Student: My target is CcmA, the ATP-binding protein of a heme ABC exporter from an unclassified gammaproteobacterium: MLTAEKIYCVRNSRLLFSDIHFSIAPGEMLQVGGHNGVGKSSLLRIVAGLLQPESGQVFWNNQLIMQSDFYQHLHYLGHLLGIKSELTILENILFALPDSQCSLDHIKIILKNWSLDNVMYDFCGTLSQGQRQRVALARLQLSTKRVWILDEPFANLDNHGILQLEKLLQNHLNNGGVILLSTHHERALKGVKPMLLEL

My starting design is an 80-residue minibinder: DDDDDDDDDQVRKALKKAQELAKKMKKDPKGKDSKKLFLSLLKVMQEIVKEVDLDEDEEEEFLELRQAASKFVKKMKKQQ

Where do they meet?

Tutor: Mostly along the binder's third helix. The target offers a hydrophobic patch at Leu50, Tyr71 and Tyr76, with basic Arg11, Arg45 and Lys84 to one side and the stretch from Met66 to Gln72 to the other. Every structure and binding verdict here is computed, with none measured. Residues belong to the binder unless I mark them as the target's.

Student: What does Glu56Asp + Leu63Gly + Gln67Phe do to the interaction?

Tutor: Glu56 rests on target Leu80 and Gly82, Leu63 on the hydrophobic patch, and Gln67 on target Tyr71 and Gln72. The predicted interaction loosens greatly, leaving no reliable pose. Glycine probably contributes, since it removes a packing side chain and destabilizes helices.

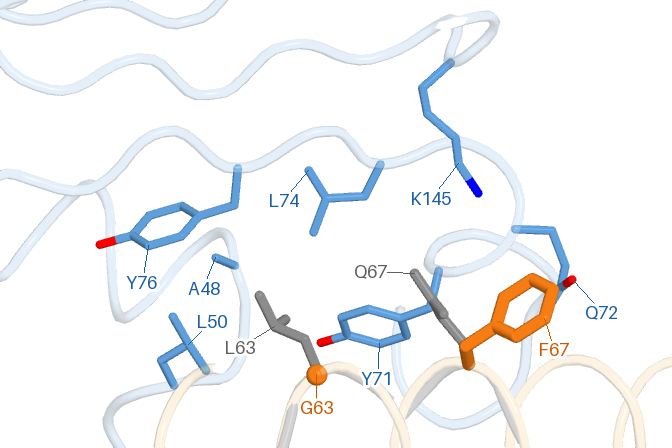
Gln67Phe and Leu63Gly overlaid on the earlier pose near target Leu50, Tyr71 and Tyr76, with old side chains gray, new ones orange and target residues blue. The close-ups each come from a single predicted structure, whose polar contacts are dashed; the description keeps to bonds found in a majority of the models.

Student: Would ordering Asp53Glu + Glu60Ala + Arg66Phe give me a better binder?

Tutor: Asp53 and Glu60 form salt bridges with target Arg11 and Lys84. Arg66 hydrogen-bonds to the target's Gly49 backbone and lies against its Met66 and Tyr71. Expect a worse binder, with uncertain placement. Alanine and phenylalanine cannot make those polar links, which may matter.

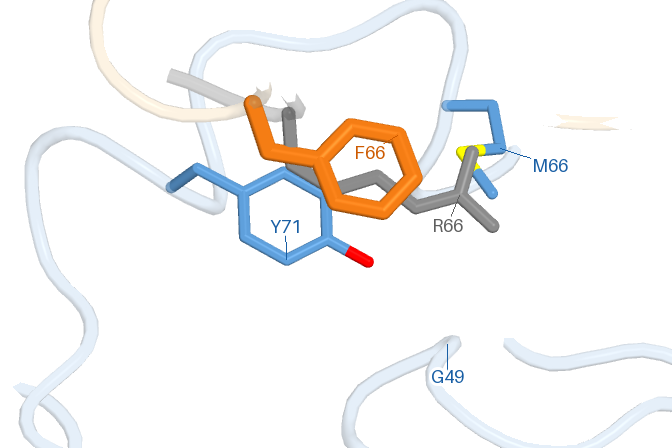
Arg66Phe beside target Gly49, Met66 and Tyr71.

Student: Keep, cut or indifferent on Lys50Thr + Leu63Trp + Val73Gln?

Tutor: Lys50 grazes target Gln52, Leu63 fills the patch, and Val73 leans on target Gln67. Cut; predicted binding worsens sharply, and no dependable pose emerges. Tryptophan may be too bulky for leucine's place.

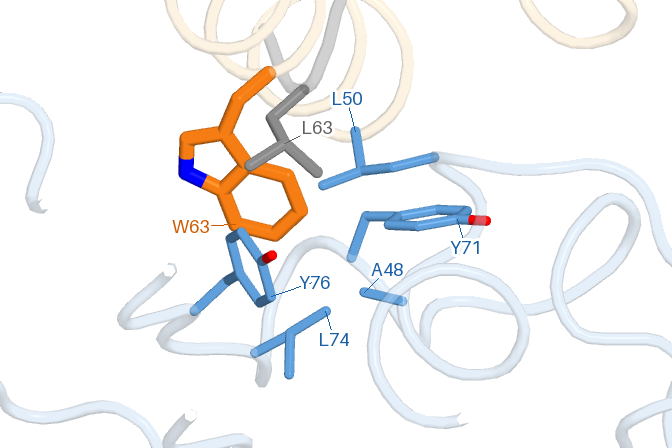
Leu63Trp among target Leu50, Tyr71 and Tyr76.

Student: Is binding preserved, improved or reduced following Arg66Val + Ser70Ile?

Tutor: Arg66 and Ser70 hydrogen-bond to the target backbone at Gly49 and Ser68, respectively. Greatly reduced, in the prediction, with the docking unresolved. Neither replacement side chain can hydrogen-bond, and their branching may also strain the helix.

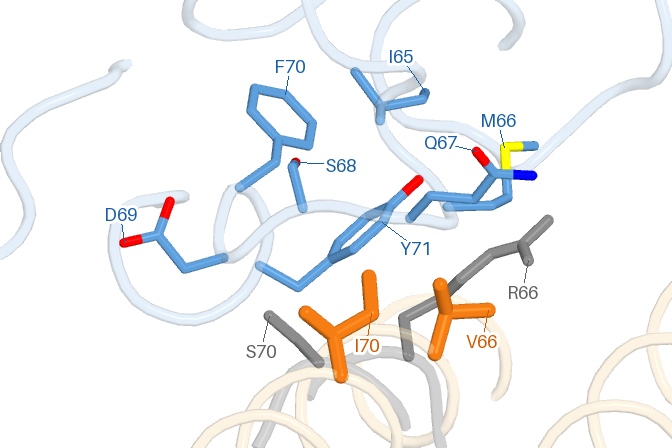
Ser70Ile and Arg66Val laid onto the earlier pose by target Met66, Ser68 and Tyr71.

Student: How does Arg66Trp + Ser70Lys + Val73Tyr affect the interaction?

Tutor: These replace the same backbone-binding residues, plus the valine against target Gln67. The modelled interaction is much looser, without a trustworthy pose. Larger side chains along one helix face could crowd the target.

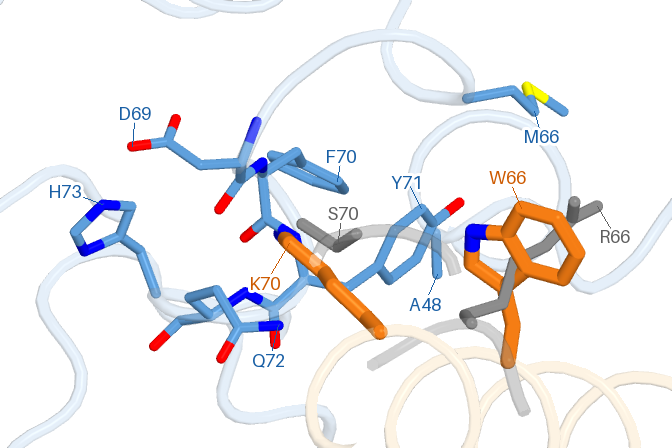
Ser70Lys and Arg66Trp superimposed on the earlier pose near target Met66, Asp69 and Tyr71.

Student: Would Glu51Asn + Val73Met buy me a better binder?

Tutor: Glu51 is in a loop with no lasting target contact, while Val73 touches target Gln67. Yes, a better predicted binder, and it becomes the working design. Asn51 remains free and Met73 keeps the same partner. Flexible methionine may fit more snugly, but the contacts don't show which edit helps.

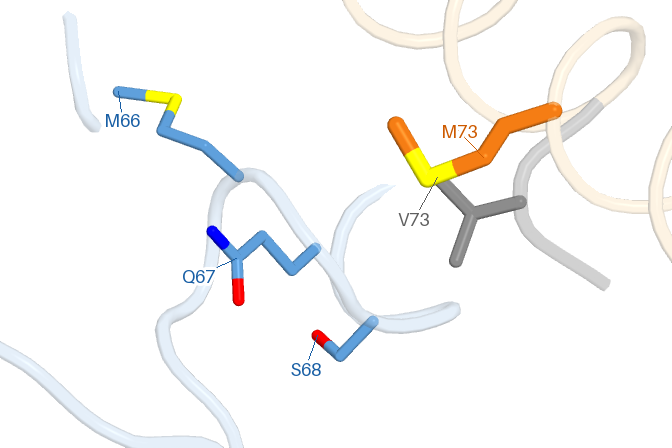
Val73Met next to target Met66, Gln67 and Ser68.

Student: What is your call on Glu56Asn + Glu59Asp + Arg66Phe?

Tutor: Glu56 touches target Leu80, Glu59 pairs with target Arg45 and lies on its Leu50, and Arg66 holds the target's Gly49 backbone. Cut; computed binding worsens. Asn56 and Asp59 both engage target Arg45, and Phe66 keeps arginine's packing but loses its hydrogen bond. Val49 also leaves target Leu50, and Glu60 leaves target Lys84, so scattered losses may outweigh the gains.

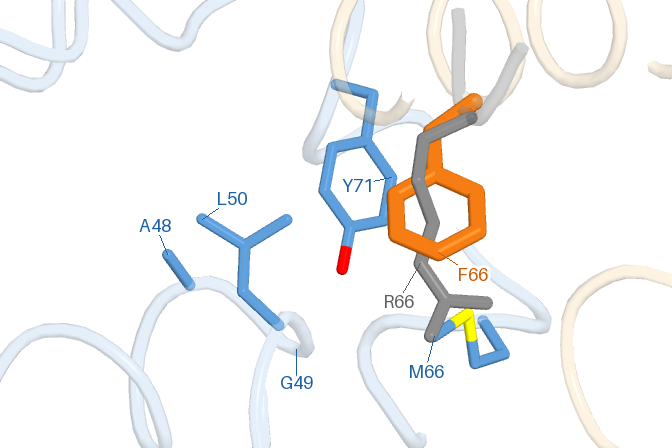
Arg66Phe near target Gly49, Leu50, Met66 and Tyr71.

Student: Does Glu56Asp + Glu59Arg + Met73Gln preserve, improve or reduce binding?

Tutor: The existing residues meet target Leu80, Arg45 and Gln67, respectively. Predicted binding is severely reduced, and the binder finds no convincing position. Arg59 would face target Arg45, likely turning attraction into repulsion.

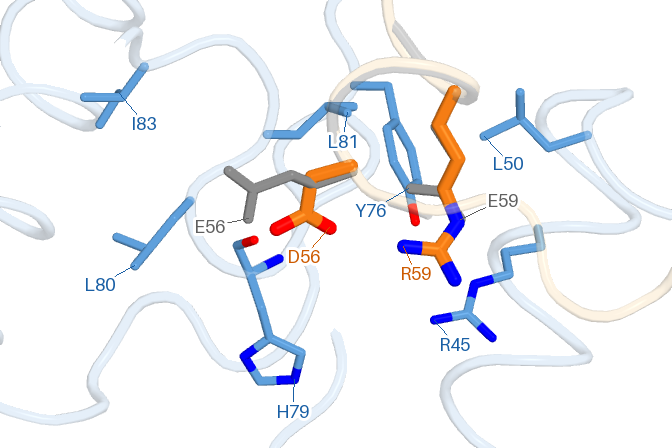
Glu59Arg and Glu56Asp near target Arg45, Tyr76 and Leu80.

Student: What happens to the interaction with Glu60Ile + Lys71Pro + Met73Ile?

Tutor: Glu60 bridges to target Lys84 and Arg139, Lys71 lies against target Gln72, and Met73 against target Gln67. It loosens in the model. Ile60 trades the salt bridges for contact with target Gly82, Pro71 only brushes its partner, and Ile73 stays in contact. Proline disrupts helices, so I suspect it most.

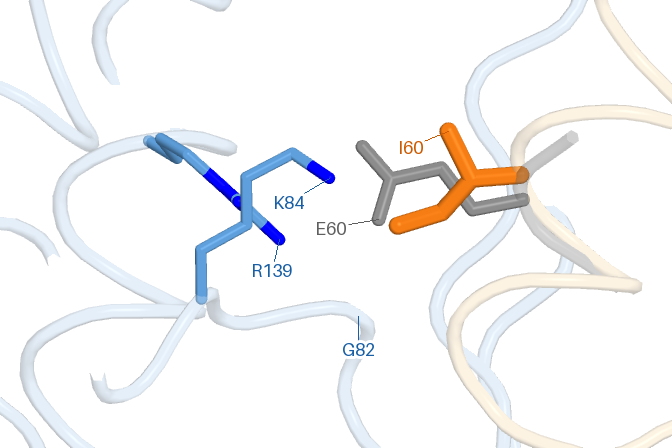
Glu60Ile by target Gly82, Lys84 and Arg139.

Student: Would I get a better binder by ordering Val49Met + Arg66Ile?

Tutor: Val49 sits on target Leu50, and Arg66 still binds the target's Gly49 backbone. No, expect a roughly equivalent binder, so the working design stands. Met49 packs against target Gln52 and bonds to it backbone to backbone. Ile66 gives up the hydrogen bond but contacts target Leu50 and Tyr71. Arginine's bond therefore seems replaceable when other contacts compensate.

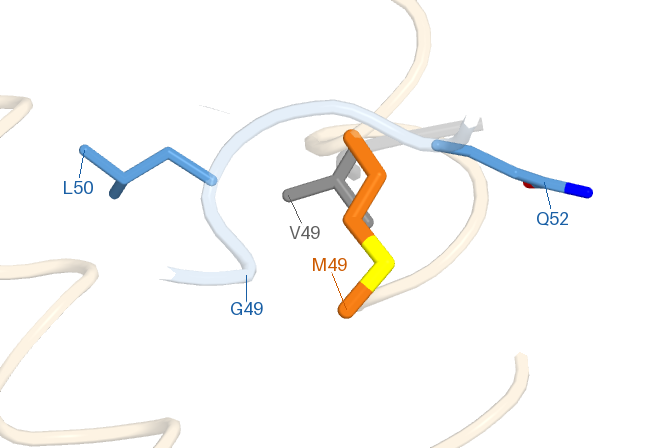
Val49Met beside target Gly49, Leu50 and Gln52.

Student: Should I keep, cut or shrug at Ser40Lys + Leu42Arg + Phe62Leu?

Tutor: Ser40 and Leu42, in the second helix, have no regular target partner, and Phe62 rests on target Leu50. Keep; predicted binding improves, making this the working design. Lys40 stays free, Arg42 skims target Gln67, Leu62 retains the contact, and Glu56 regains target Gly82. The smaller leucine may let the helix settle, though no candidate tests it alone.

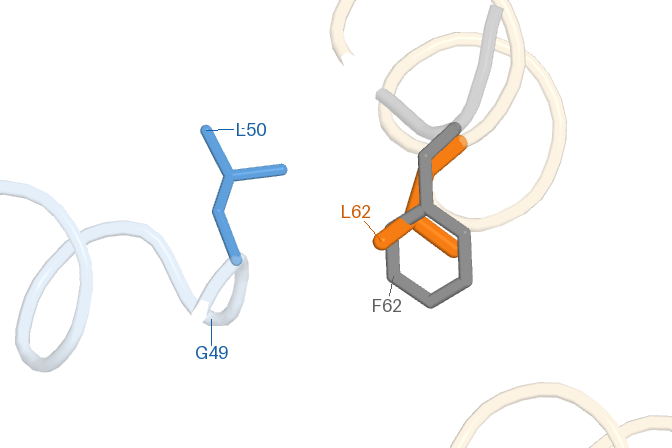
Phe62Leu against target Gly49 and Leu50.

Student: Where does binding stand after Lys50Thr + Leu63Phe + Lys71Val?

Tutor: The lysines lie against target Gln52 and Gln72, and Leu63 spans the patch. Predicted binding is reduced. Thr50 and Val71 hardly reach those glutamines, Phe63 exchanges target Leu50 for Leu74, and Asp57 loses its salt bridge to target Lys84. The ring may shift the helix, while shorter side chains surrender contact at the edges.

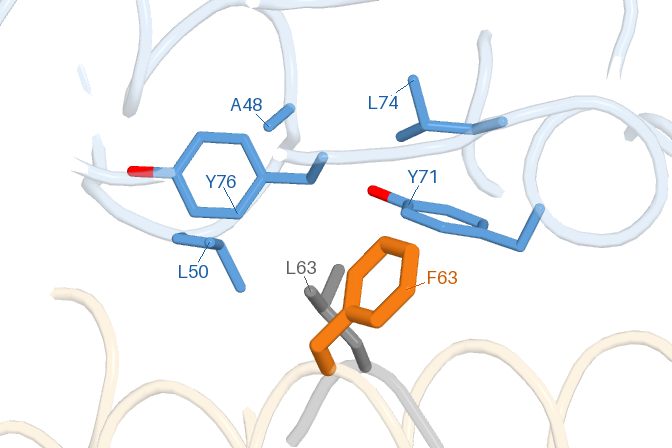
Leu63Phe among target Leu50, Tyr71, Leu74 and Tyr76.

Student: What does Glu56Phe + Lys77Asn do to the interaction?

Tutor: Glu56 lies along target Leu80 and Gly82, and Lys77 hydrogen-bonds to the target's Gln67 backbone. The computed interaction loosens drastically, with no credible pose. The ring may crowd that target loop, and asparagine may fall short of lysine's reach.

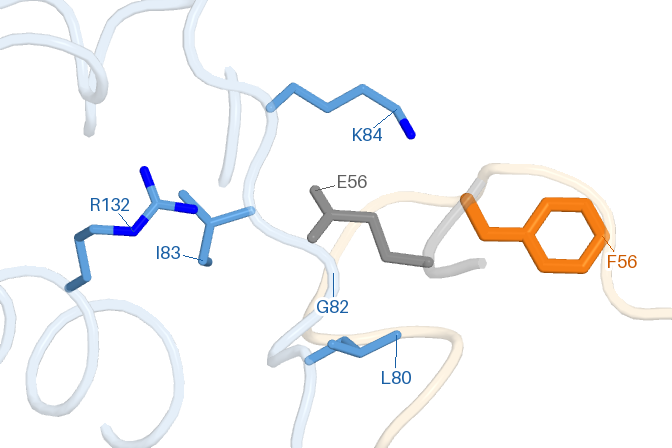
Glu56Phe placed on the earlier pose near target Leu80, Gly82 and Lys84.

Student: Would ordering Glu59Val + Glu60Leu get me a better binder?

Tutor: These glutamates pair with target Arg45 and Lys84. No, a far worse predicted binder. It adopts a different pose, where neither new residue holds a target contact. Removing both charges probably unmoors it from this basic region.

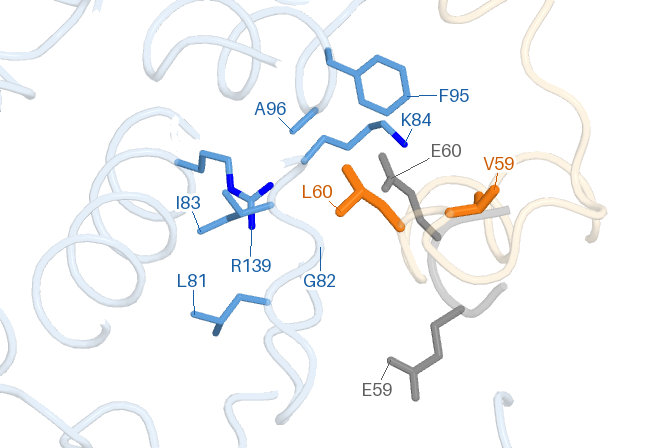
Glu60Leu and Glu59Val with target Gly82, Lys84, Phe95 and Arg139.

Student: Give me a call on Val49Ala + Lys50Phe + Leu63Lys.

Tutor: Val49 now meets target Leu50, Leu51 and Gln52, Lys50 touches that glutamine too, and Leu63 occupies the patch. Cut; modelled binding worsens greatly, and the pose is indeterminate. Burying lysine's charge would be costly, and alanine offers less packing.

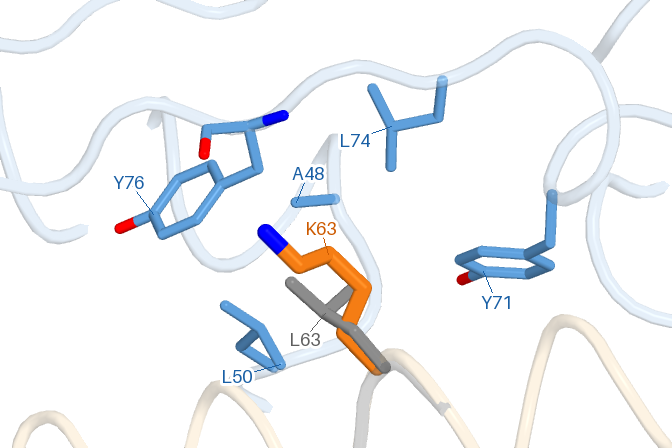
Leu63Lys overlaid on the earlier pose among target Leu50, Tyr71 and Tyr76.

Student: Is binding preserved, improved or reduced with Val52Pro + Glu60His + Lys74Leu?

Tutor: Val52 and Lys74 lack stable target contacts, while Glu60 pairs with target Lys84. Improved, by prediction, so this becomes the working design. Pro52 lightly touches target Arg11, Arg45 and Leu51, His60 has no steady partner, and Leu74 lies against target Asp69. Proline may stiffen the loop while leucine extends the interface. Glu60's salt bridge appears dispensable here.

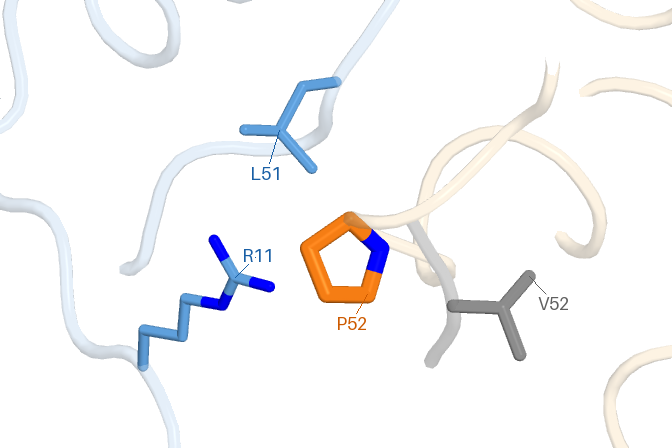
Val52Pro near target Arg11 and Leu51, with the old binder laid onto the new pose.

Student: How does the interaction respond to Asp57Tyr + Leu62Ala?

Tutor: Asp57 pairs with target Lys84, and Leu62 sits on target Leu50. Nothing notable; the predicted interaction holds, and the working design stays. Tyr57 makes no lasting contact and Ala62 scarcely reaches its partner, but Leu63 picks up target Tyr76. Both positions seem secondary.

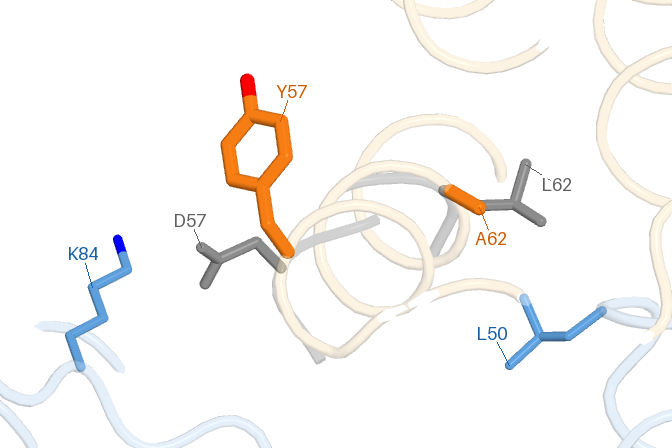
Leu62Ala and Asp57Tyr with target Leu50 and Lys84.

Student: Would Pro52Tyr + Leu54Tyr + Leu63Phe be a better binder to order?

Tutor: Pro52 brushes target Arg11, Arg45 and Leu51, Leu54 grazes target Leu50 and Leu80, and Leu63 contacts target Leu50 and Tyr71. No, expect a worse one. Tyr52 loses contact, Tyr54 hydrogen-bonds to the target's Leu50 backbone, and Phe63 adds target Leu74 and Tyr76. However, Val49 stops packing against target Gln52, and Gln67 against target Tyr71. The added bulk may displace neighbors.

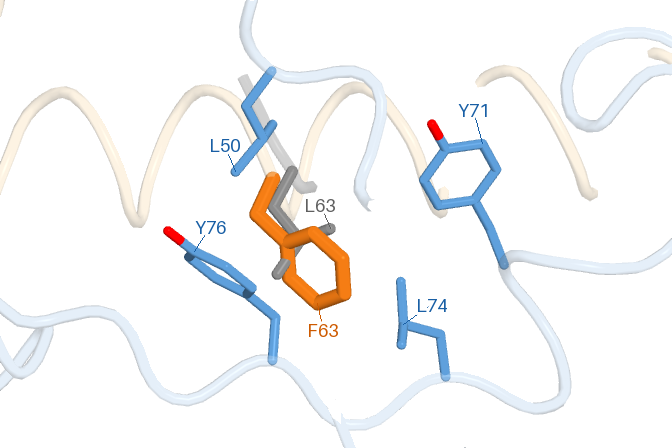
Leu63Phe with target Leu50, Tyr71, Leu74 and Tyr76.

Student: Which design comes out best overall?

Tutor: The working design, carrying Ser40Lys + Leu42Arg + Glu51Asn + Val52Pro + Glu60His + Phe62Leu + Val73Met + Lys74Leu. Its modelled interface is confident, and its predicted binding far exceeds the start's: DDDDDDDDDQVRKALKKAQELAKKMKKDPKGKDSKKLFLKLRKVMQEIVKNPDLDEDEEHELLELRQAASKFMLKMKKQQ

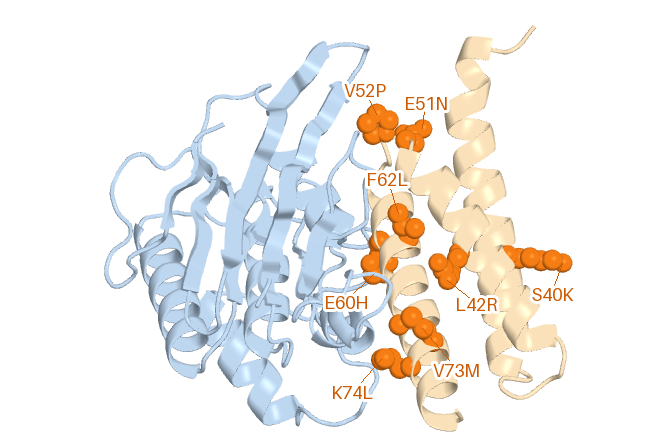
The final complex, with the target pale blue, the binder pale orange and side chains that differ from the start as orange spheres.

Student: So what does this target want?

Tutor: The predictions favor medium aliphatic side chains on its hydrophobic patch, chiefly Leu63, supported by Val49 and Leu62. They favor Glu59 facing target Arg45, Asp53 facing target Arg11, and Glu56 along the target's Leu80 loop, while the acids at 57 and 60 look negotiable. Farther along, they favor Arg66, Gln67, a small polar Ser70 and Lys77 for hydrogen bonding, with Met73 and Leu74 extending the packing.

They disfavor glycine, charge or aromatic rings at 63, loss of the acid at 59, bulk at 70, aromatics at 66, and proline within the third helix. Since every candidate combines edits, each preference for a single position remains an inference.